A histidine on a surface loop of the target, calpastatin, sits at the heart of the site examined here, where a strand and a helix of an 89-residue minibinder converge on it. All structures and binding effects described come from computation, not from measurement.

Target sequence: MSLDRFIEAQKEDYDMAFREINNGRKRNHYMWYIFPQIKGLGHSSTSRYYGIDGLEEAKEYMENEYLSNNLIKISQKLLDLETDDPIEIFGSTDSKKLKSSMTLFELVSDNEVFSLVLEKYFDGNRDERTLDLANK

Starting binder: MSNDKILRVTVKLKNDPEGKKYLVELVVKPDGVVTEVYLDGKKLKQKDADYVADIFDDPIDELLALDKSSASVVVDDEEFERIVKKYNQ

Here is the predicted structure of the unmutated complex.
């Protein structure tokens, strides 16, 4: 599956997702394609469809100008928020997805934003399941 | 499909002093994909089913690994609470 699945979904939903994050509270269901996770974590058909296929696809994601710029911008927005409680923004379930996503992209990007989000919201803890799946 | 598993998760909401229990049933294919989700016997529409399945990724992994079919879980998730209200009106 190509990166087109992310591009198509983000052309529909990215602006709305950015506005919700800017306002400090996620209301709609978009984590799968706005904060992508490595494949192998989820059981839903949607989580499997948007699963990043290893470090090679994560690297390709970050080499795509549209996708990388969008991920960096919304991640930087998270650093600008007053709260440091990810549950306040995302709820408990989607906070785990954020942690997984930031762990993945930190591995394939020189941009510090991903590690800074992990430090701000997760005490610098990485998602161990993501690290395990990335080492396959 | 004869090899599908039905996982039954009894759910309590963390912030409910009444301790009301909800039954979440997940139909899981042999490859681990959740294809249907029921809440107190009502089938969830796809968008809600996908979200609820994500809540239980860890319990699903555990149940499948231990070849068990039921668990009890405490959920602290506002969107799950919204879904419960939507289907129990």
């Amino acid at each position: 599956m190509s990166l087109d699945r992310f591009i198509e979904a983000q052309k529909e939903d990215y602006d709305m997702a950015f506005r919700e994050i800017n306002n400090g509270r996620k209301r709609n269901h978009y984590m799968w394609y706005i904060f992508p996770q490595i494949k192998g974590l989820g059981h839903s058909s949607t989580s499997r469809y948007y699963g990043i296929d290893g470090l090679e696809e994560a690297k390709e994601y970050m080499e795509n100008e549209y996708l990388s710029n969008n991920l960096i911008k919304i991640s930087q927005k998270l650093l600008d928020l007053e709260t440091d409680d990810p549950i306040e923004i995302f709820g408990s379930t989607d906070s785990k997805k954020l942690k997984s996503s930031m762990t993945l992209f930190e591995l394939v990007s020189d941009n510090e934003v991903f590690s800074l989000v992990l430090e701000k919201y997760f005490d610098g803890n990485r998602d161990e399941r993501t690290l395990d799946l990335a080492n396959k | 499909m004869s090899n599908d598993k039905i996982l039954r998760v009894t759910v309590k909401l963390k912030n409910d002093p009444e301790g009301k229990k909800y039954l979440v049933e997940l139909v899981v294919k042999p490859d681990g994909v959740v294809t249907e989700v029921y809440l107190d016997g009502k089938k969830l529409k796809q968008k809600d089913a996908d979200y609820v399945a994500d809540i239980f990724d860890d319990p699903i992994d555990e149940l499948l690994a231990l070849d068990k079919s039921s668990a009890s879980v405490v959920v602290d998730d506002e969107e799950f609470e919204r879904i419960v209200k939507k289907y129990n009106q």

In the starting complex, that histidine, H43, forms backbone hydrogen bonds with G32 and V34 of binder strand 3. Binder helix 1 presents a row of aspartates: D50 meets target T46, D54 pairs with target K97, and D57 and D61 contact H43. Each variant is built on the current lead, initially this design, and compared with it.

The D57N/D61E mutations are predicted to leave affinity about unchanged. Binder N57 keeps the hydrogen bond to the target H43 backbone and adds one to that of L41. The longer E61 still bonds to H43, but both it and binder D58 lose their salt bridges to target R129. Gain and loss may cancel, and the starting design remains the lead.

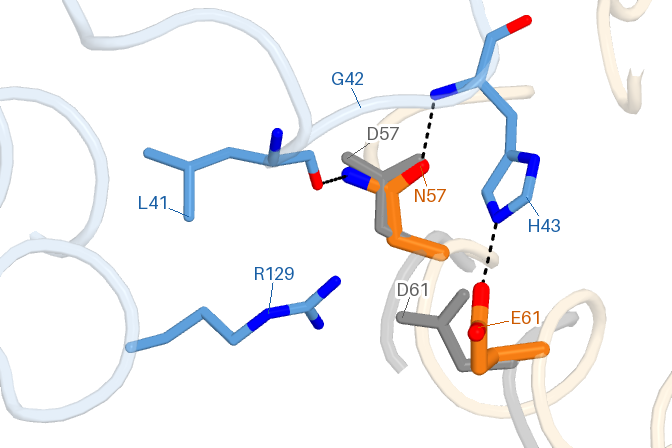
D57N/D61E beside target L41, G42, H43 and R129, with old side chains in gray, new ones in orange and target residues in blue. Each close-up shows one of several predicted models, with close polar atoms joined by dashes; a bond that most other predictions lack is treated as absent in the text.

The D54L/D61A mutant looks like a large step backward in predicted binding. Binder D54 loses the carboxylate that engages target W32, S44 and K97, and D61 the one that engages H43 and R129. The mutant cannot be placed reliably on the target, so the loss of these polar anchors is only a plausible cause.

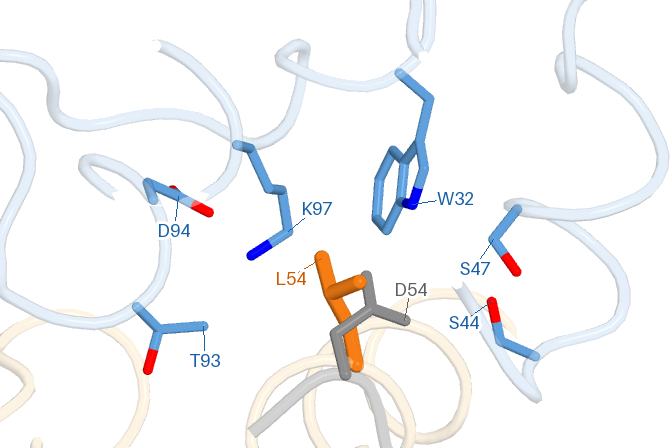
D54L with target W32, S44, S47, T93, D94 and K97.

With Y51F/D57N, the binder is expected to bind more readily. Without its hydroxyl, the ring at binder position 51 rests against target T93 as well as H29, while N57 again reaches the L41 backbone. Binder K47 also gains hydrogen bonds to target Y33 and the H29 backbone. An amide can donate hydrogen bonds where a carboxylate cannot, which may suit the H43 loop, although neither mutation is tested alone. This variant becomes the current lead.

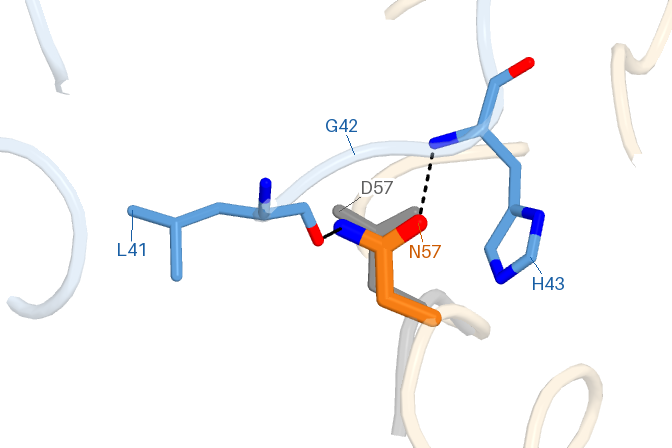
D57N with target L41, G42 and H43.

The D50E/F51Y mutations compromise predicted affinity. Binder E50 reaches the backbone of target S45 and T46 but leaves W32, and Y51 gives up target T93. Binder K47 loses its new hydrogen bonds as well.

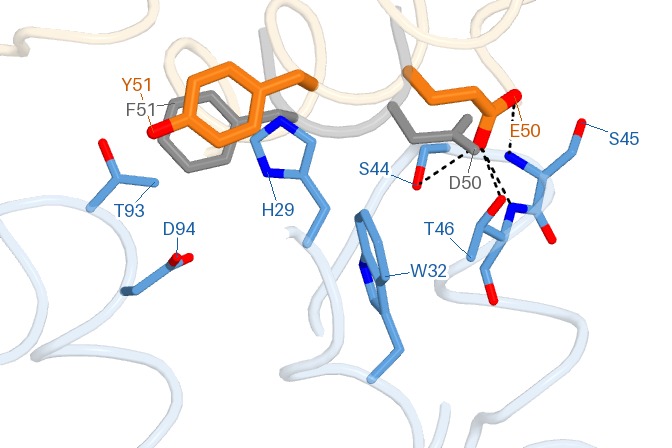
D50E/F51Y with target H29, W32, S44, S45, T46, T93 and D94.

The V33M/D50E mutant looks like a setback in modelled binding. On strand 3, M33 touches target S45 and R48 just as valine does. Binder E50 keeps target W32 this time, and binder D31 gains a salt bridge to R48, yet the K47 hydrogen bonds vanish again. The extra methylene at position 50 may unsettle that end of helix 1.

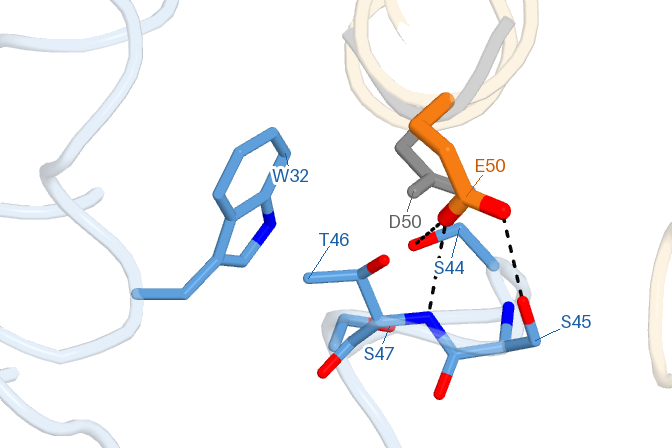
D50E with target W32, S44, S45, T46 and S47.

Carrying N57D/D77Y, the binder is predicted to bind far less readily. D77, in a binder loop, hydrogen-bonds to target S92 and T93, whereas tyrosine only grazes F90 and D94. Binder F51 and I55 also lose T93. The restored D57 trades the target L41 backbone for a salt bridge to K97, which evidently does not compensate.

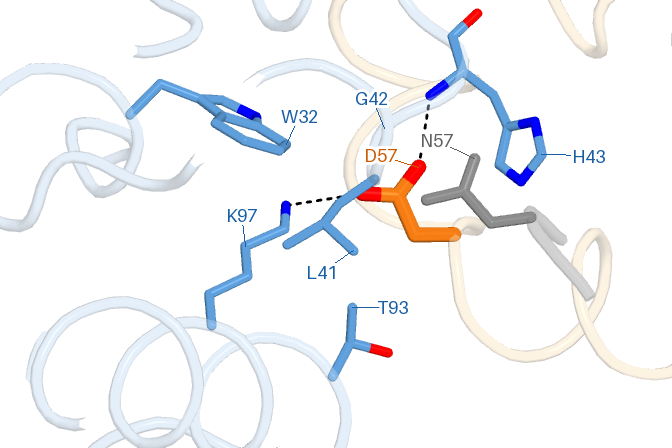
N57D with target W32, L41, G42, H43, T93 and K97.

The Q46T/D77W mutations lower computed affinity. Threonine drops the hydrogen bond from binder position 46 to target S45, and W77 finds no lasting partner. Binder F51 again separates from target T93, suggesting that the small, polar D77 helps hold this region together.

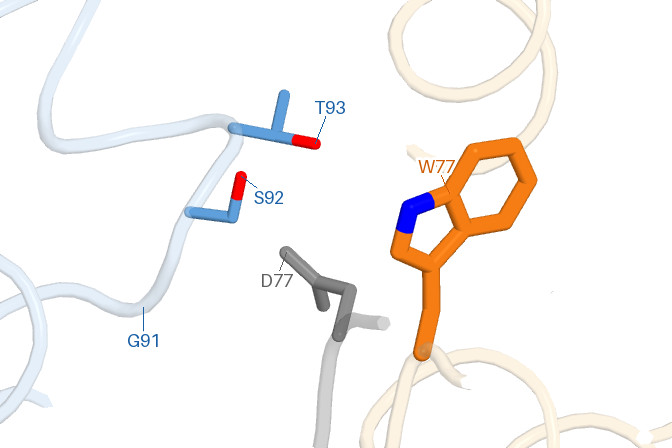
D77W with target G91, S92 and T93.

The D50E/N57D mutant looks much weaker in prediction. Binder E50 adds hydrogen bonds along target S44 to T46, but D57 loses the L41 backbone, and binder K47 no longer bonds to target H29 or Y33. New bonds at one position apparently need not improve the whole interface.

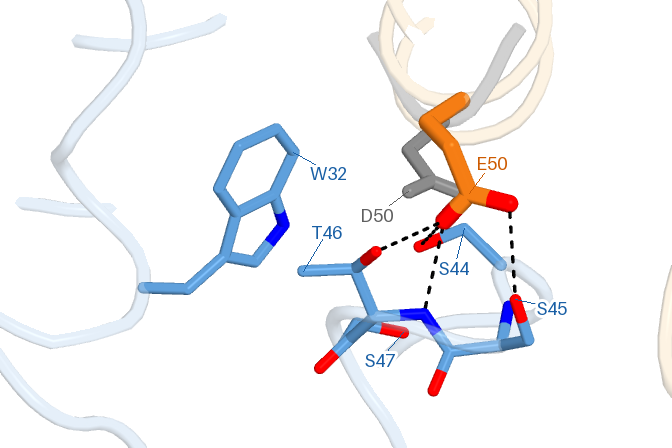
D50E among target W32, S44, S45, T46 and S47.

With F51A/D61S, the binder is expected to bind less readily. Alanine cannot replace the ring against target H29 and T93, and serine keeps a hydrogen bond to target H43 but has no charge for R129. The hydrogen bonds of binder K47 are lost too.

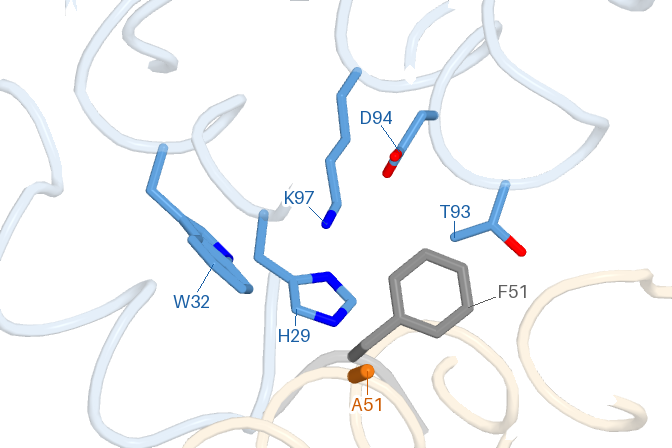
F51A with target H29, W32, T93, D94 and K97.

The K47Q/D61E mutations are predicted to compromise affinity. Binder Q47 scarcely reaches target H29 and loses Y33, while E61 here retains both H43 and R129. This points toward the lysine without isolating it, since binder V33 and N57 also lose some packing.

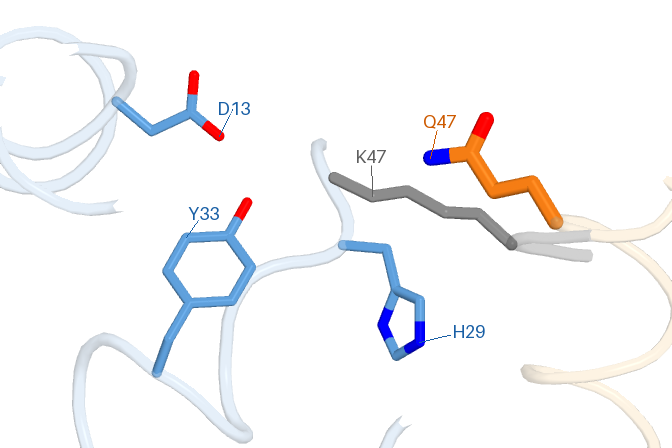
K47Q with target D13, H29 and Y33.

The D31A/I55V mutant looks like an improvement in predicted binding. Binder A31 keeps its main-chain hydrogen bond to target R48, and the smaller V55 still lies against target T93. The contacts change too little to explain the gain. Both mutations pass into the current lead.

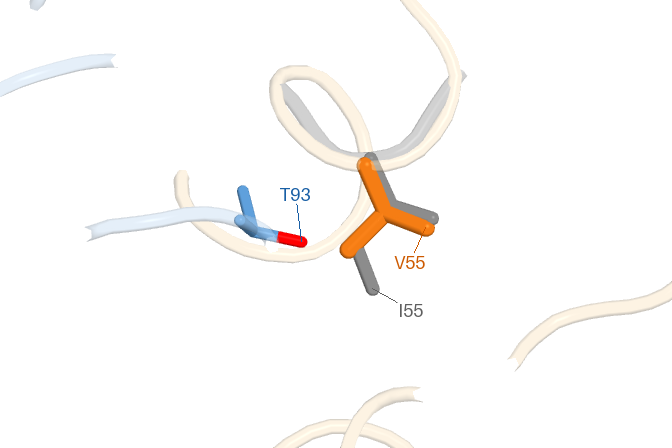
I55V with target T93.

Given A31D/V33E, the binder is predicted to bind more readily. The restored D31 forms a salt bridge with target R48, and E33 adds a hydrogen bond to S45 while staying against both residues. Binder V34 and D54 gain hydrogen bonds to target S45 and S44, respectively. Added negative charge plausibly suits the neighbourhood of an arginine. This variant becomes the current lead.

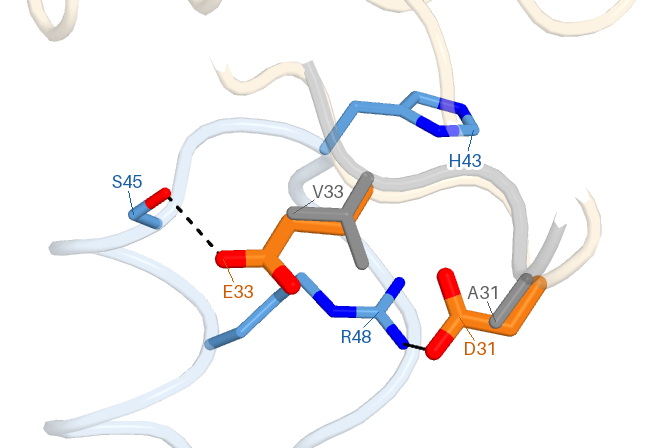
A31D/V33E with target H43, S45 and R48.

The N57D/D61G mutations reduce modelled affinity. Binder D57 still bonds to target H43, but G61 has no side chain for H43 or R129, and binder G32 loses its backbone bond to H43. Glycine may also destabilize helix 1.

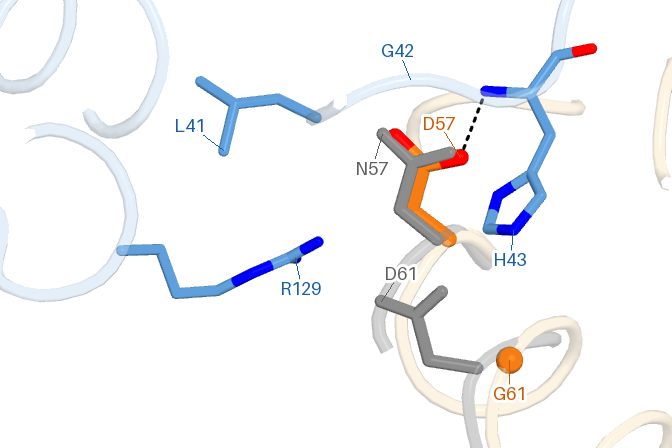
N57D/D61G with target L41, G42, H43 and R129.

The E33V/E79M mutant looks like a wash in predicted binding. Binder V33 loses the hydrogen bond to target S45, while M79, on helix 2, exchanges a hydrogen bond to target H29 for broader contact with R27, N28 and H29. New polar contacts, including a salt bridge from binder K47 to target D13, may offset the losses. The current lead is retained.

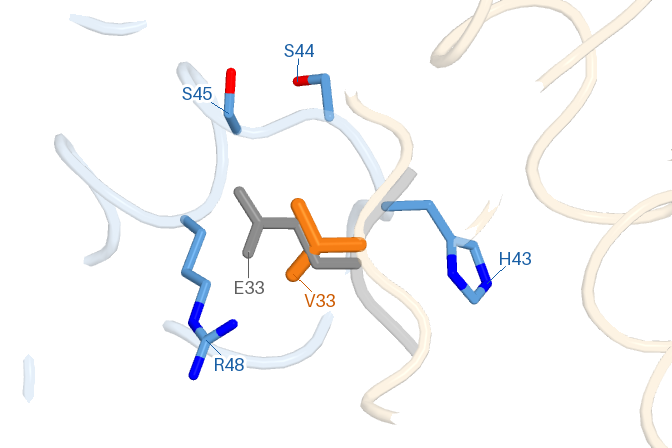
E33V with target H43, S44, S45 and R48.

With E33Q/V55H, the binder is expected to bind less readily. Binder Q33 keeps the hydrogen bond to target S45 but carries no charge near R48, and H55 replaces nonpolar contact with target T93 by a hydrogen bond. Either change could be responsible.

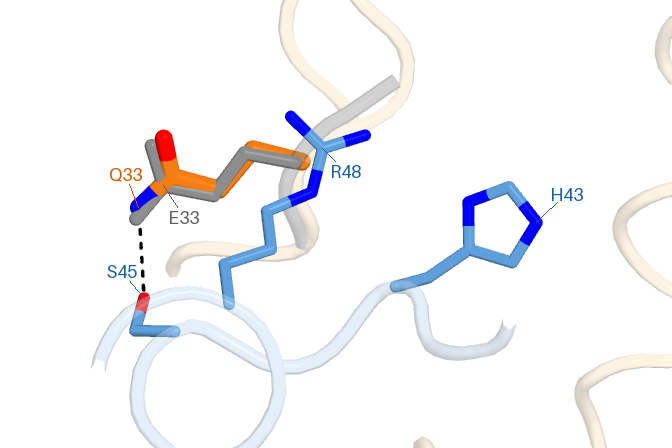
E33Q with target H43, S45 and R48.

The V55Q/D61L mutations sharply compromise predicted affinity. Like histidine, glutamine at binder position 55 hydrogen-bonds to target T93 instead of nestling against it. L61 forfeits the salt bridge to target R129 and only brushes H43, a polar setting that probably suits leucine poorly.

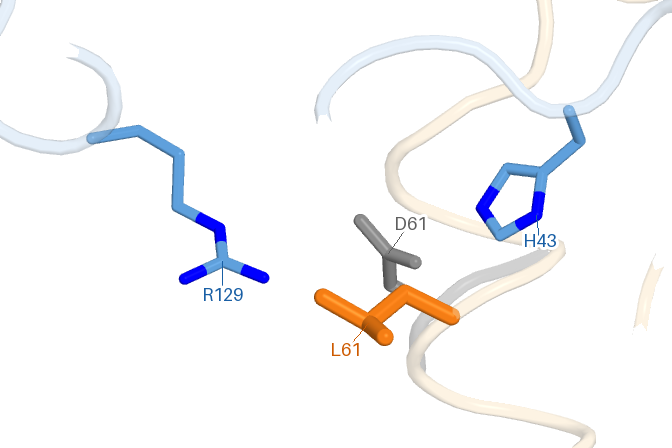
D61L with target H43 and R129.

The best design overall comes from the A31D/V33E variant. It differs from the start by V33E/Y51F/I55V/D57N and is predicted to bind far better, with a confidently modelled interface.

Final binder: MSNDKILRVTVKLKNDPEGKKYLVELVVKPDGEVTEVYLDGKKLKQKDADFVADVFNDPIDELLALDKSSASVVVDDEEFERIVKKYNQ

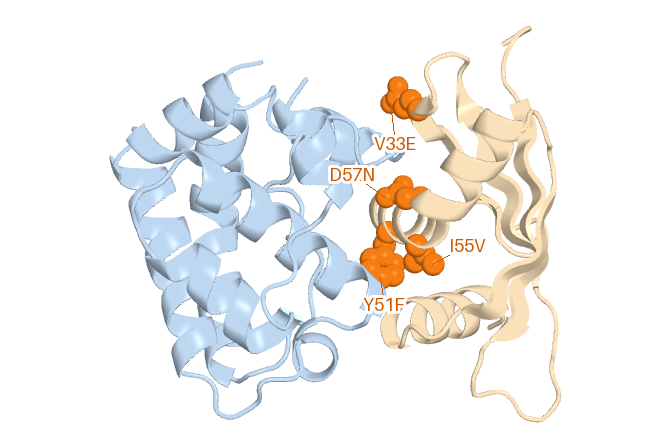
The final complex, with the target in pale blue, the binder in pale orange and side chains that differ from the start as orange spheres.

The predictions favor a binder that pairs strand 3 with the backbone of target H43 and surrounds that loop with polar side chains from helix 1. These are a short acid at position 50 for target W32, S44 and T46, aspartate at 54 for K97, asparagine at 57 for the loop backbone, and an acid at 61 for H43 and R129. Toward target H29 and T93, they favor lysine at binder position 47, phenylalanine at 51 and a compact nonpolar residue at 55, with aspartate at 77 bonding to S92 and T93. Acids at binder positions 31 and 33 suit target R48, although alternatives are tolerated there and at binder position 79.

Because the mutations come in pairs, each positional preference is an inference. With that caveat, the predictions argue against lengthening binder D50, returning to aspartate at 57, placing a polar residue at 55 or a bulky aromatic at 77, removing the ring at 51, and stripping the charge from 47, 54 or 61.